The target was the double-stranded RNA-binding (DRBM) domain of Treponema succinifaciens ribonuclease 3: NPASTLHELFQKKVIMEVRYEFNEYHDENGNPIWNCKAILEGYGTFEADNASKKQVKQDASLKLLKFIAK

The starting design was a 79-residue minibinder: MTEEEVFSILREIFVLRVEVRNNPELDPEIRKKIERIRELKPILKEAEKEADDDLREIIEIALRLIDRVLELVEEAESQ

The two are predicted to dock like this:
């Protein structure tokens, strides 16, 4: 679980707190889509889109996790 | 090897990266942790062969982070 991993790293003072912004929109066929921005202040914003709100949080979190692993 | 186990290892390696950065003397407790991640590397490479795509991606992140930490160790030892 990438999001819980980021939270544990915050608790261990490895990183700052990750903030999440969610927006729902619809694609050109009318299907609901979730956008999530995972924000690590001072480092960047990591964004994903998914039909599942739960999964989009994990998708964005994984991108952030990959970034800090570099 | 499970996804949960790989994330636990990943967290351990992230913490060690901070410890190596902050303690370039590499005291004995840090050296024990460095040896542990050296031992984990072949285990993760073997687990990668059996992993589905999602698990393989997480294992690859852990392997890259191990390499980064070992680079920092080499830099600290060359000072």
């Amino acid at each position: 679980n990438p999001a819980s991993t980021l939270h544990e790293l915050f608790q261990k003072k490895v990183i700052m707190e990750v903030r999440y912004e969610f927006n729902e929109y619809h694609d050109e066929n009318g299907n609901p889509i979730w956008n999530c921005k995972a924000i690590l202040e001072g480092y960047g914003t990591f964004e994903a889109d998914n039909a599942s709100k739960k999964q989009v949080k994990q998708d964005a979190s994984l991108k952030l996790l990959k970034f800090i692993a570099k | 090897m499970t996804e949960e186990e790989v994330f636990s290892i990943l967290r351990e390696i992230f913490v060690l990266r901070v410890e190596v950065r902050n303690n370039p003397e590499l005291d004995p407790e840090i050296r024990k942790k460095i040896e542990r991640i050296r031992e984990l590397k072949p285990i993760l490479k073997e687990a990668e062969k059996e992993a589905d795509d999602d698990l393989r991606e997480i294992i690859e992140i852990a392997l890259r982070l191990i390499d980064r930490v070992l680079e920092l160790v080499e830099e600290a030892e060359s000072q």

The site was a largely helical surface, with the target's hydrophobic Leu9, Leu65, Ile68 and Ala69 bordered by charged residues. Binder helix 1 lay against it through Phe7, Leu10, Arg11, Phe14, Arg17 and Val18, while helix 3 added Glu57, Ile61 and its own Leu65. All structures and binding effects described here were predicted computationally, and none was measured in an experiment.

The first candidate, with F7A, R11M and E57K, ranked far lower than the start. Binder Phe7 had covered target Asn1, Pro2, Thr5 and Leu65, while binder Arg11 and Glu57 had formed salt bridges to target Glu8 and Lys66, respectively. No reliable complex emerged, plausibly because the ring and both charge pairs went at once.

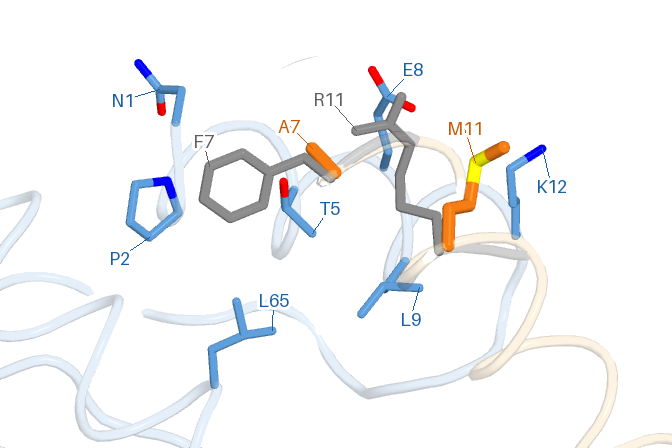
R11M and F7A laid onto the earlier pose near target Pro2, Glu8 and Leu65, with old side chains gray, new ones orange and target residues blue. Dashes in these pictures mark polar contacts in a single prediction; some don't hold up in repeat predictions, and the text doesn't count them.

Combining R11M, F14L and D52S was predicted to boost binding, and this became the running best. Binder Met11 gave up the salt bridge but lay against target Glu8, Leu9 and Lys12. Binder Leu14 kept target Leu9, Ile68 and Ala69 while losing Leu65, and binder Phe7 shifted from target Asn1 and Thr5 toward Leu62. Aliphatic side chains may have fitted this patch better, though their effect was not separated from D52S, in a loop off the interface.

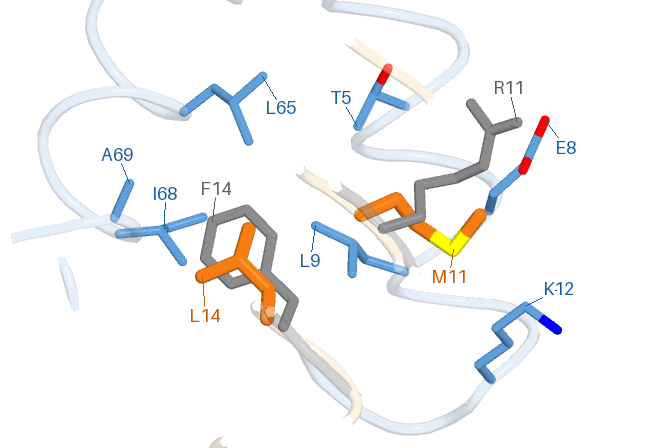
F14L and R11M beside target Glu8, Leu9, Lys12, Ile68 and Ala69.

With F7M, V15W and R17M added, the design ranked far lower and could not be placed with confidence. Binder Arg17 had hydrogen-bonded to the backbone of target Ile68 and Lys70, which a methionine side chain cannot do. The candidate also removed the ring lying on target Pro2, Leu62 and Leu65, and put a bulky indole where binder Val15 had met target Val14.

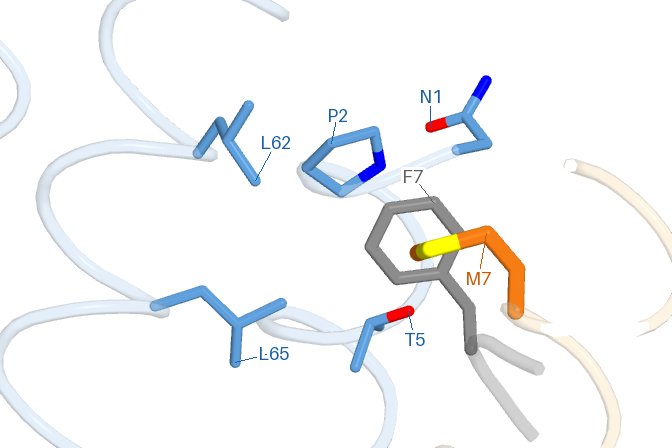
F7M near target Pro2, Leu62 and Leu65.

V15M, R17L and L65V together were predicted to diminish binding sharply. Again the arginine's hydrogen-bond donors were removed, this time with a longer side chain facing target Val14 and a shorter one on helix 3 facing target Ala69. Without a dependable model of the complex, the damage could not be apportioned.

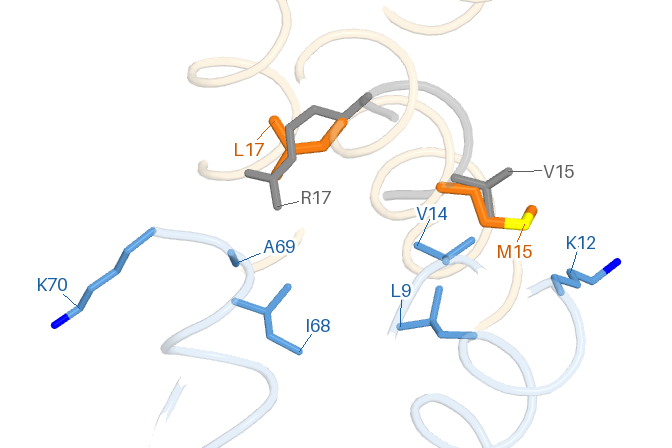
V15M and R17L near target Val14, Ile68 and Lys70.

Next came L14F, R17G and L65A, which ranked far below the running best and gave no trustworthy binding mode. The original ring returned opposite target Leu9 and Ile68, and the side chain facing target Ala69 shrank. Glycine seemed the likeliest liability, since it cannot reach the target backbone as arginine did and tends to destabilize helices.

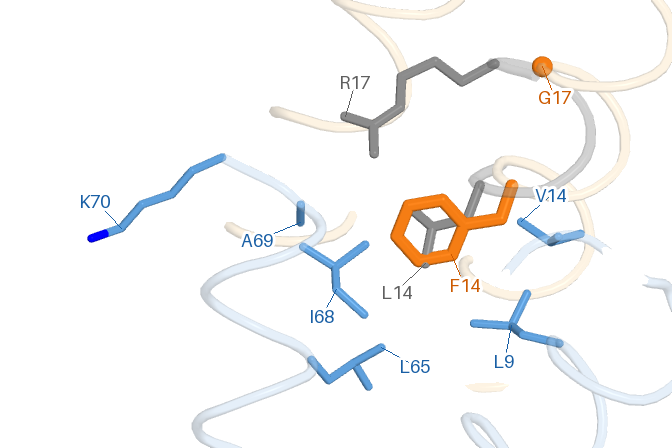
L14F and R17G near target Leu9, Ile68, Ala69 and Lys70.

A candidate carrying L10E, E57Y and L65I also ranked far lower, its docking uncertain. Binder Leu10 had rested on target Leu65, where burying a carboxylate would probably be costly. Tyrosine removed the charge paired with target Lys66, and isoleucine altered the shape presented to target Ala69.

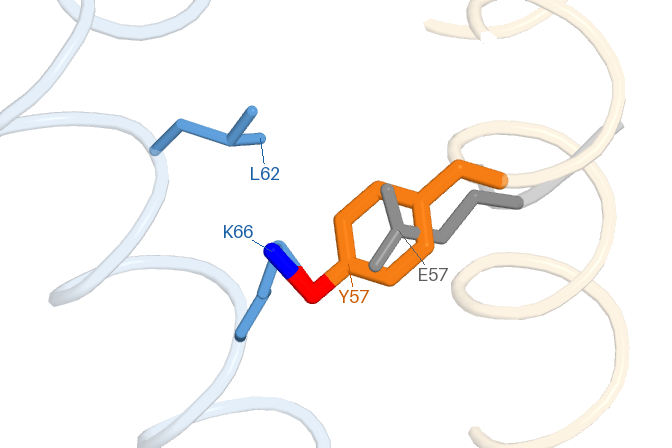
E57Y beside target Leu62 and Lys66.

For F7I, E57S and I61W, the prediction was greatly diminished binding, with no settled placement. Binder Glu57 and Ile61 had both lain against target Lys66, so one partner lost its charge while the other became much bulkier. Crowding was possible there, and a β-branched isoleucine may have replaced the ring near target Pro2 poorly.

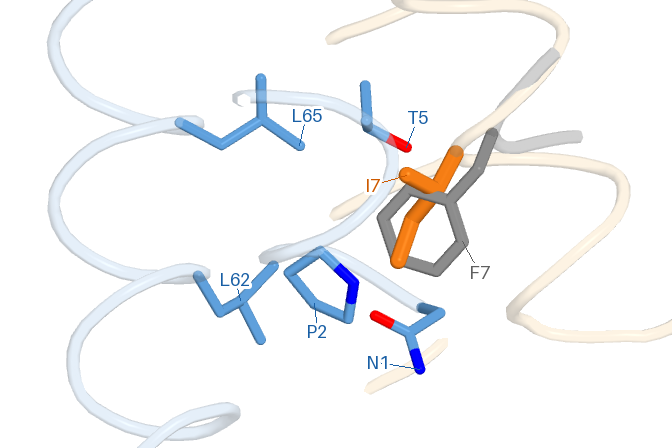
F7I near target Pro2, Leu62 and Leu65.

Introducing M11Y, R17D and L65M left the design ranked far lower and without a convincing complex. Aspartate is short and cannot donate hydrogen bonds to the backbone carbonyls that binder Arg17 presumably engaged. Tyrosine may also have been too large beside target Glu8, Leu9 and Lys12, while the effect of methionine opposite target Ala69 stayed unclear.

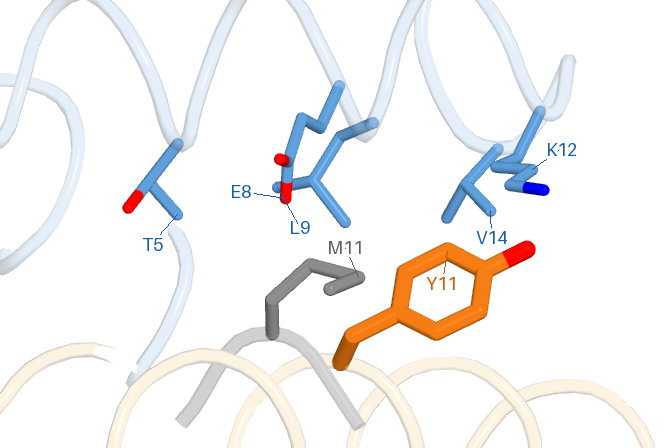
M11Y near target Glu8, Leu9 and Lys12.

The changes E4D, M11T and E48K ranked higher and were carried forward. Binder Thr11 touched only target Glu8 in this model, but binder Val15, a helical turn along, picked up target Lys12. Binder Asp4 grazed target Asn1, and Lys48 on binder helix 2 made no lasting target contact. A smaller residue at position 11 may have let helix 1 settle, but the contacts did not clearly explain the gain.

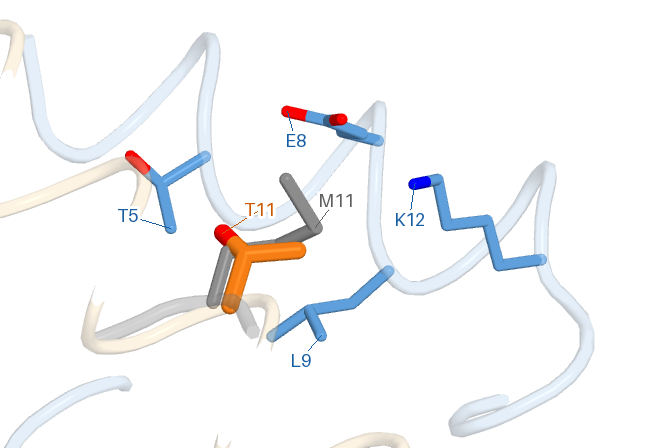
M11T beside target Thr5, Glu8, Leu9 and Lys12.

On that background, F7L, S8Q and K33G were predicted to diminish binding. Binder Leu7 kept target Pro2 but no longer reached Leu62 or Leu65. Binder Gln8 only brushed target Glu8, although binder Asp4 gained a hydrogen bond to the backbone of target Asn1. The lost packing could have mattered, as could a glycine loosening helix 2 away from the interface.

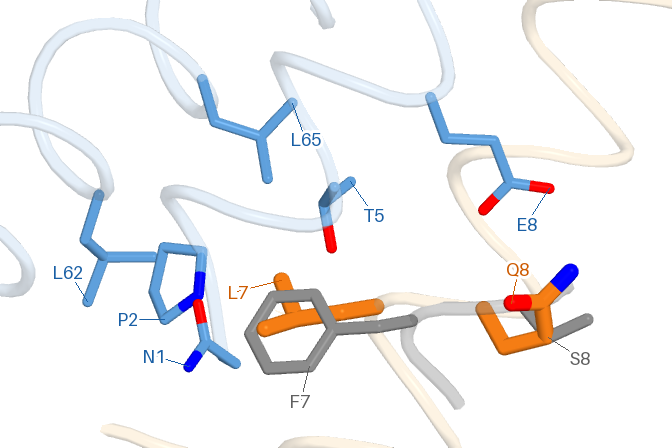
F7L and S8Q near target Pro2, Glu8, Leu62 and Leu65.

F7L returned with R64T and L65A, and this candidate ranked higher, becoming the running best. Binder Leu7 sat against target Asn1 and Pro2. On binder helix 3, Ala65 still met target Ala69, Thr64 gained target Lys70, and Ile61 reached target Leu62. Binder Asp4 and Arg17 added hydrogen bonds to the backbone of target Asn1 and Ala69, respectively, while the salt bridge to target Lys66 disappeared. Smaller side chains may have seated helix 3 better. Since F7L had now appeared in both a loss and a gain, the accompanying changes probably made the difference.

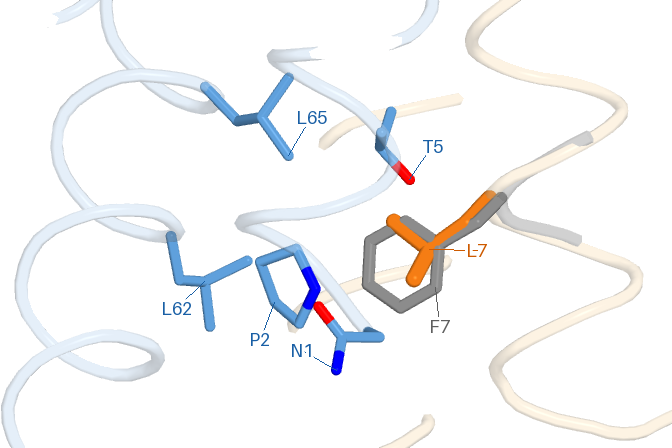
F7L beside target Asn1, Pro2 and Leu65.

L7T, I58A and I61M ranked lower than the new running best. Binder Met61 spread across target Leu62, Leu65, Lys66 and Ala69, and the salt bridge returned. However, binder Thr7 met target Thr5 instead of Asn1 and Pro2, and binder position 58 lost its faint touch on target Leu62. The newly gained backbone hydrogen bonds vanished, as did binder Val18's contact with target Val14. Broader packing on helix 3 apparently came at the expense of helix 1.

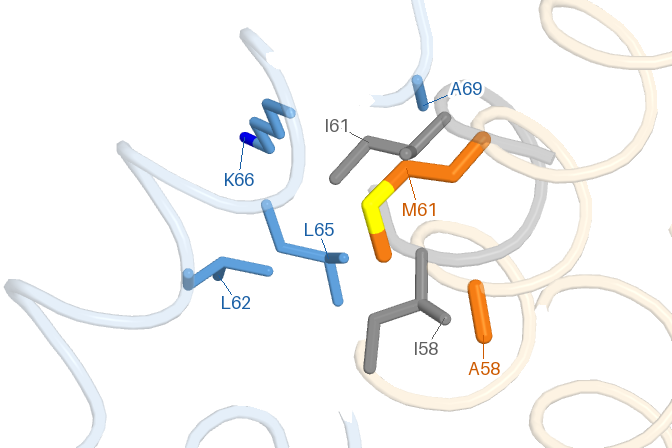
I61M and I58A beside target Leu62, Leu65, Lys66 and Ala69.

Making L14I, V15W and V18F was predicted to diminish binding greatly. All three positions kept their partners, and binder Ile14 added target Ala69, so the local contacts offered little explanation. Helix 3 regained its salt bridge but lost packing against target Leu62, Ala69 and Lys70, suggesting that large rings near target Val14 may have tilted the binder.

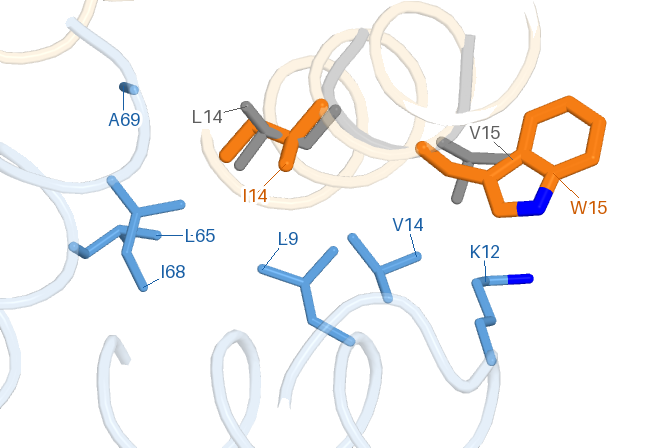
L14I and V15W near target Leu9, Lys12, Val14 and Ile68.

The candidate with T11Y, L14V and R68W ranked far lower, and its position on the target was unresolved. In the running best, binder Thr11 fitted against target Glu8, Leu9 and Lys12, where tyrosine again may have been too big. Valine shortened the reach toward target Leu9 and Ile68, and a rigid indole replaced the flexible binder Arg68 alongside target Lys70.

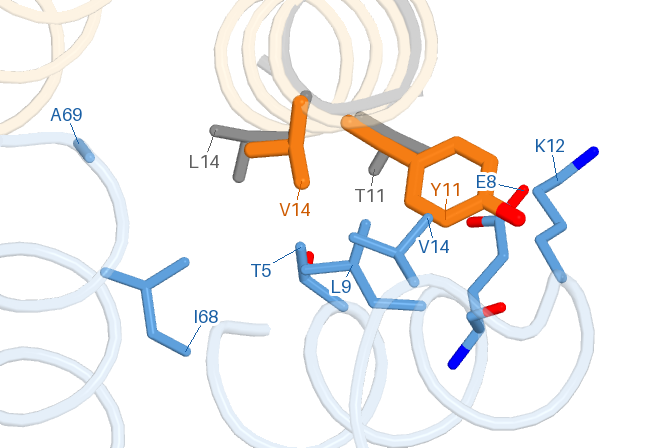
T11Y and L14V laid onto the earlier pose near target Glu8, Leu9, Lys12 and Ile68.

With R17I, V18D and R68L, predicted binding was again much diminished. Binder Ile17 made no stable contact where arginine had bonded to the backbone of target Ile68, Ala69 and Lys70. The charged binder Asp18 scarcely reached the hydrophobic target Val14, and binder Leu68 only skimmed target Ala69 and Lys70. The hold on the target's C-terminal end seemed to have largely gone.

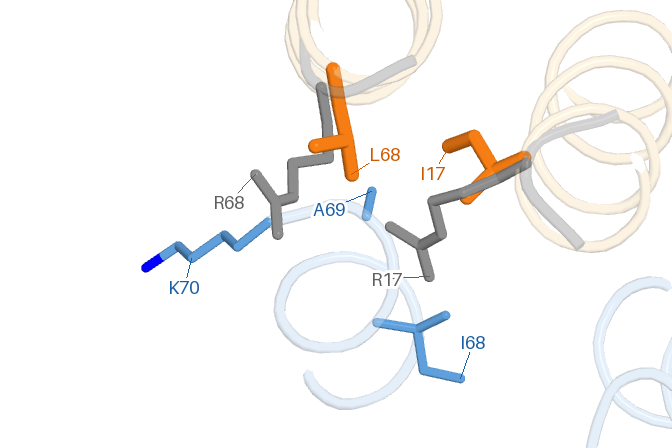
R17I and R68L beside target Ile68, Ala69 and Lys70.

L10I, I61M and R68W produced a candidate that ranked far lower. Binder Ile10 made only glancing contact with target Leu65. Binder Met61 traded target Leu62 for Leu65 and Ala69, and binder Trp68 stayed on target Lys70. The salt bridge returned, but binder Thr64 and Ala65 lost their contacts, and binder Arg17 lost its bond to target Ala69. The new side chains may have propped helix 3 away.

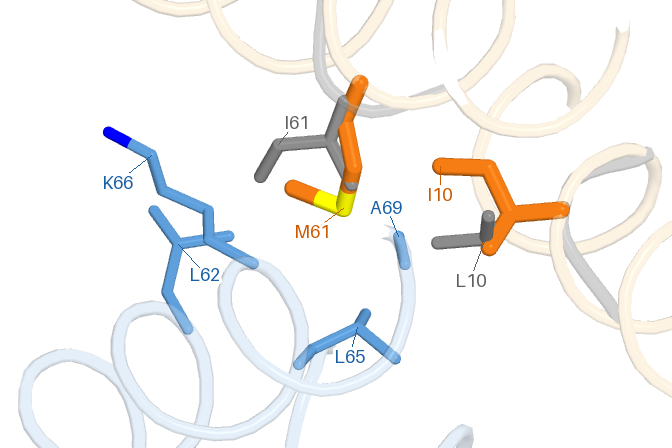
I61M and L10I near target Leu62, Leu65, Lys66 and Ala69.

The best design overall carried E4D, F7L, R11T, F14L, E48K, D52S, R64T and L65A, and ranked far higher than the start, with a confidently predicted interface: MTEDEVLSILTEILVLRVEVRNNPELDPEIRKKIERIRELKPILKEAKKEASDDLREIIEIALTAIDRVLELVEEAESQ

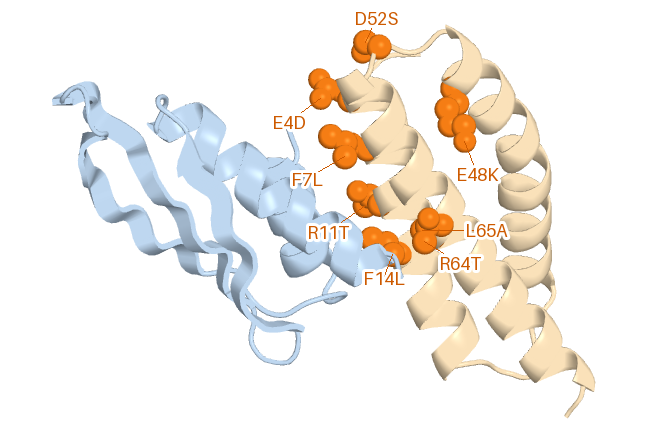
The whole final complex, with the target pale blue, the binder pale orange and side chains differing from the start as orange spheres.

The predictions favored a binder whose helix 1 presented modest, mostly aliphatic side chains: Leu7 for target Asn1 and Pro2, Leu10 for target Leu65, Thr11 and Leu14 around target Leu9, and Val15 and Val18 for target Val14. At either end, binder Asp4 and Arg17 hydrogen-bonded to the target backbone. Every candidate lacking Arg17 ranked far lower, although it was never changed alone. On binder helix 3, the favored set was Ile61 against target Leu62 and Lys66, small Thr64 and Ala65 by target Lys70 and Ala69, and Arg68 along target Lys70.

Neither starting salt bridge was needed in the best model. The combinations to avoid put aromatic bulk at binder positions 11, 15, 18, 61 or 68, methionine at 61, acids opposite hydrophobic target residues, or glycine within a helix. Because changes always came in groups, each of these single-position preferences remained an inference.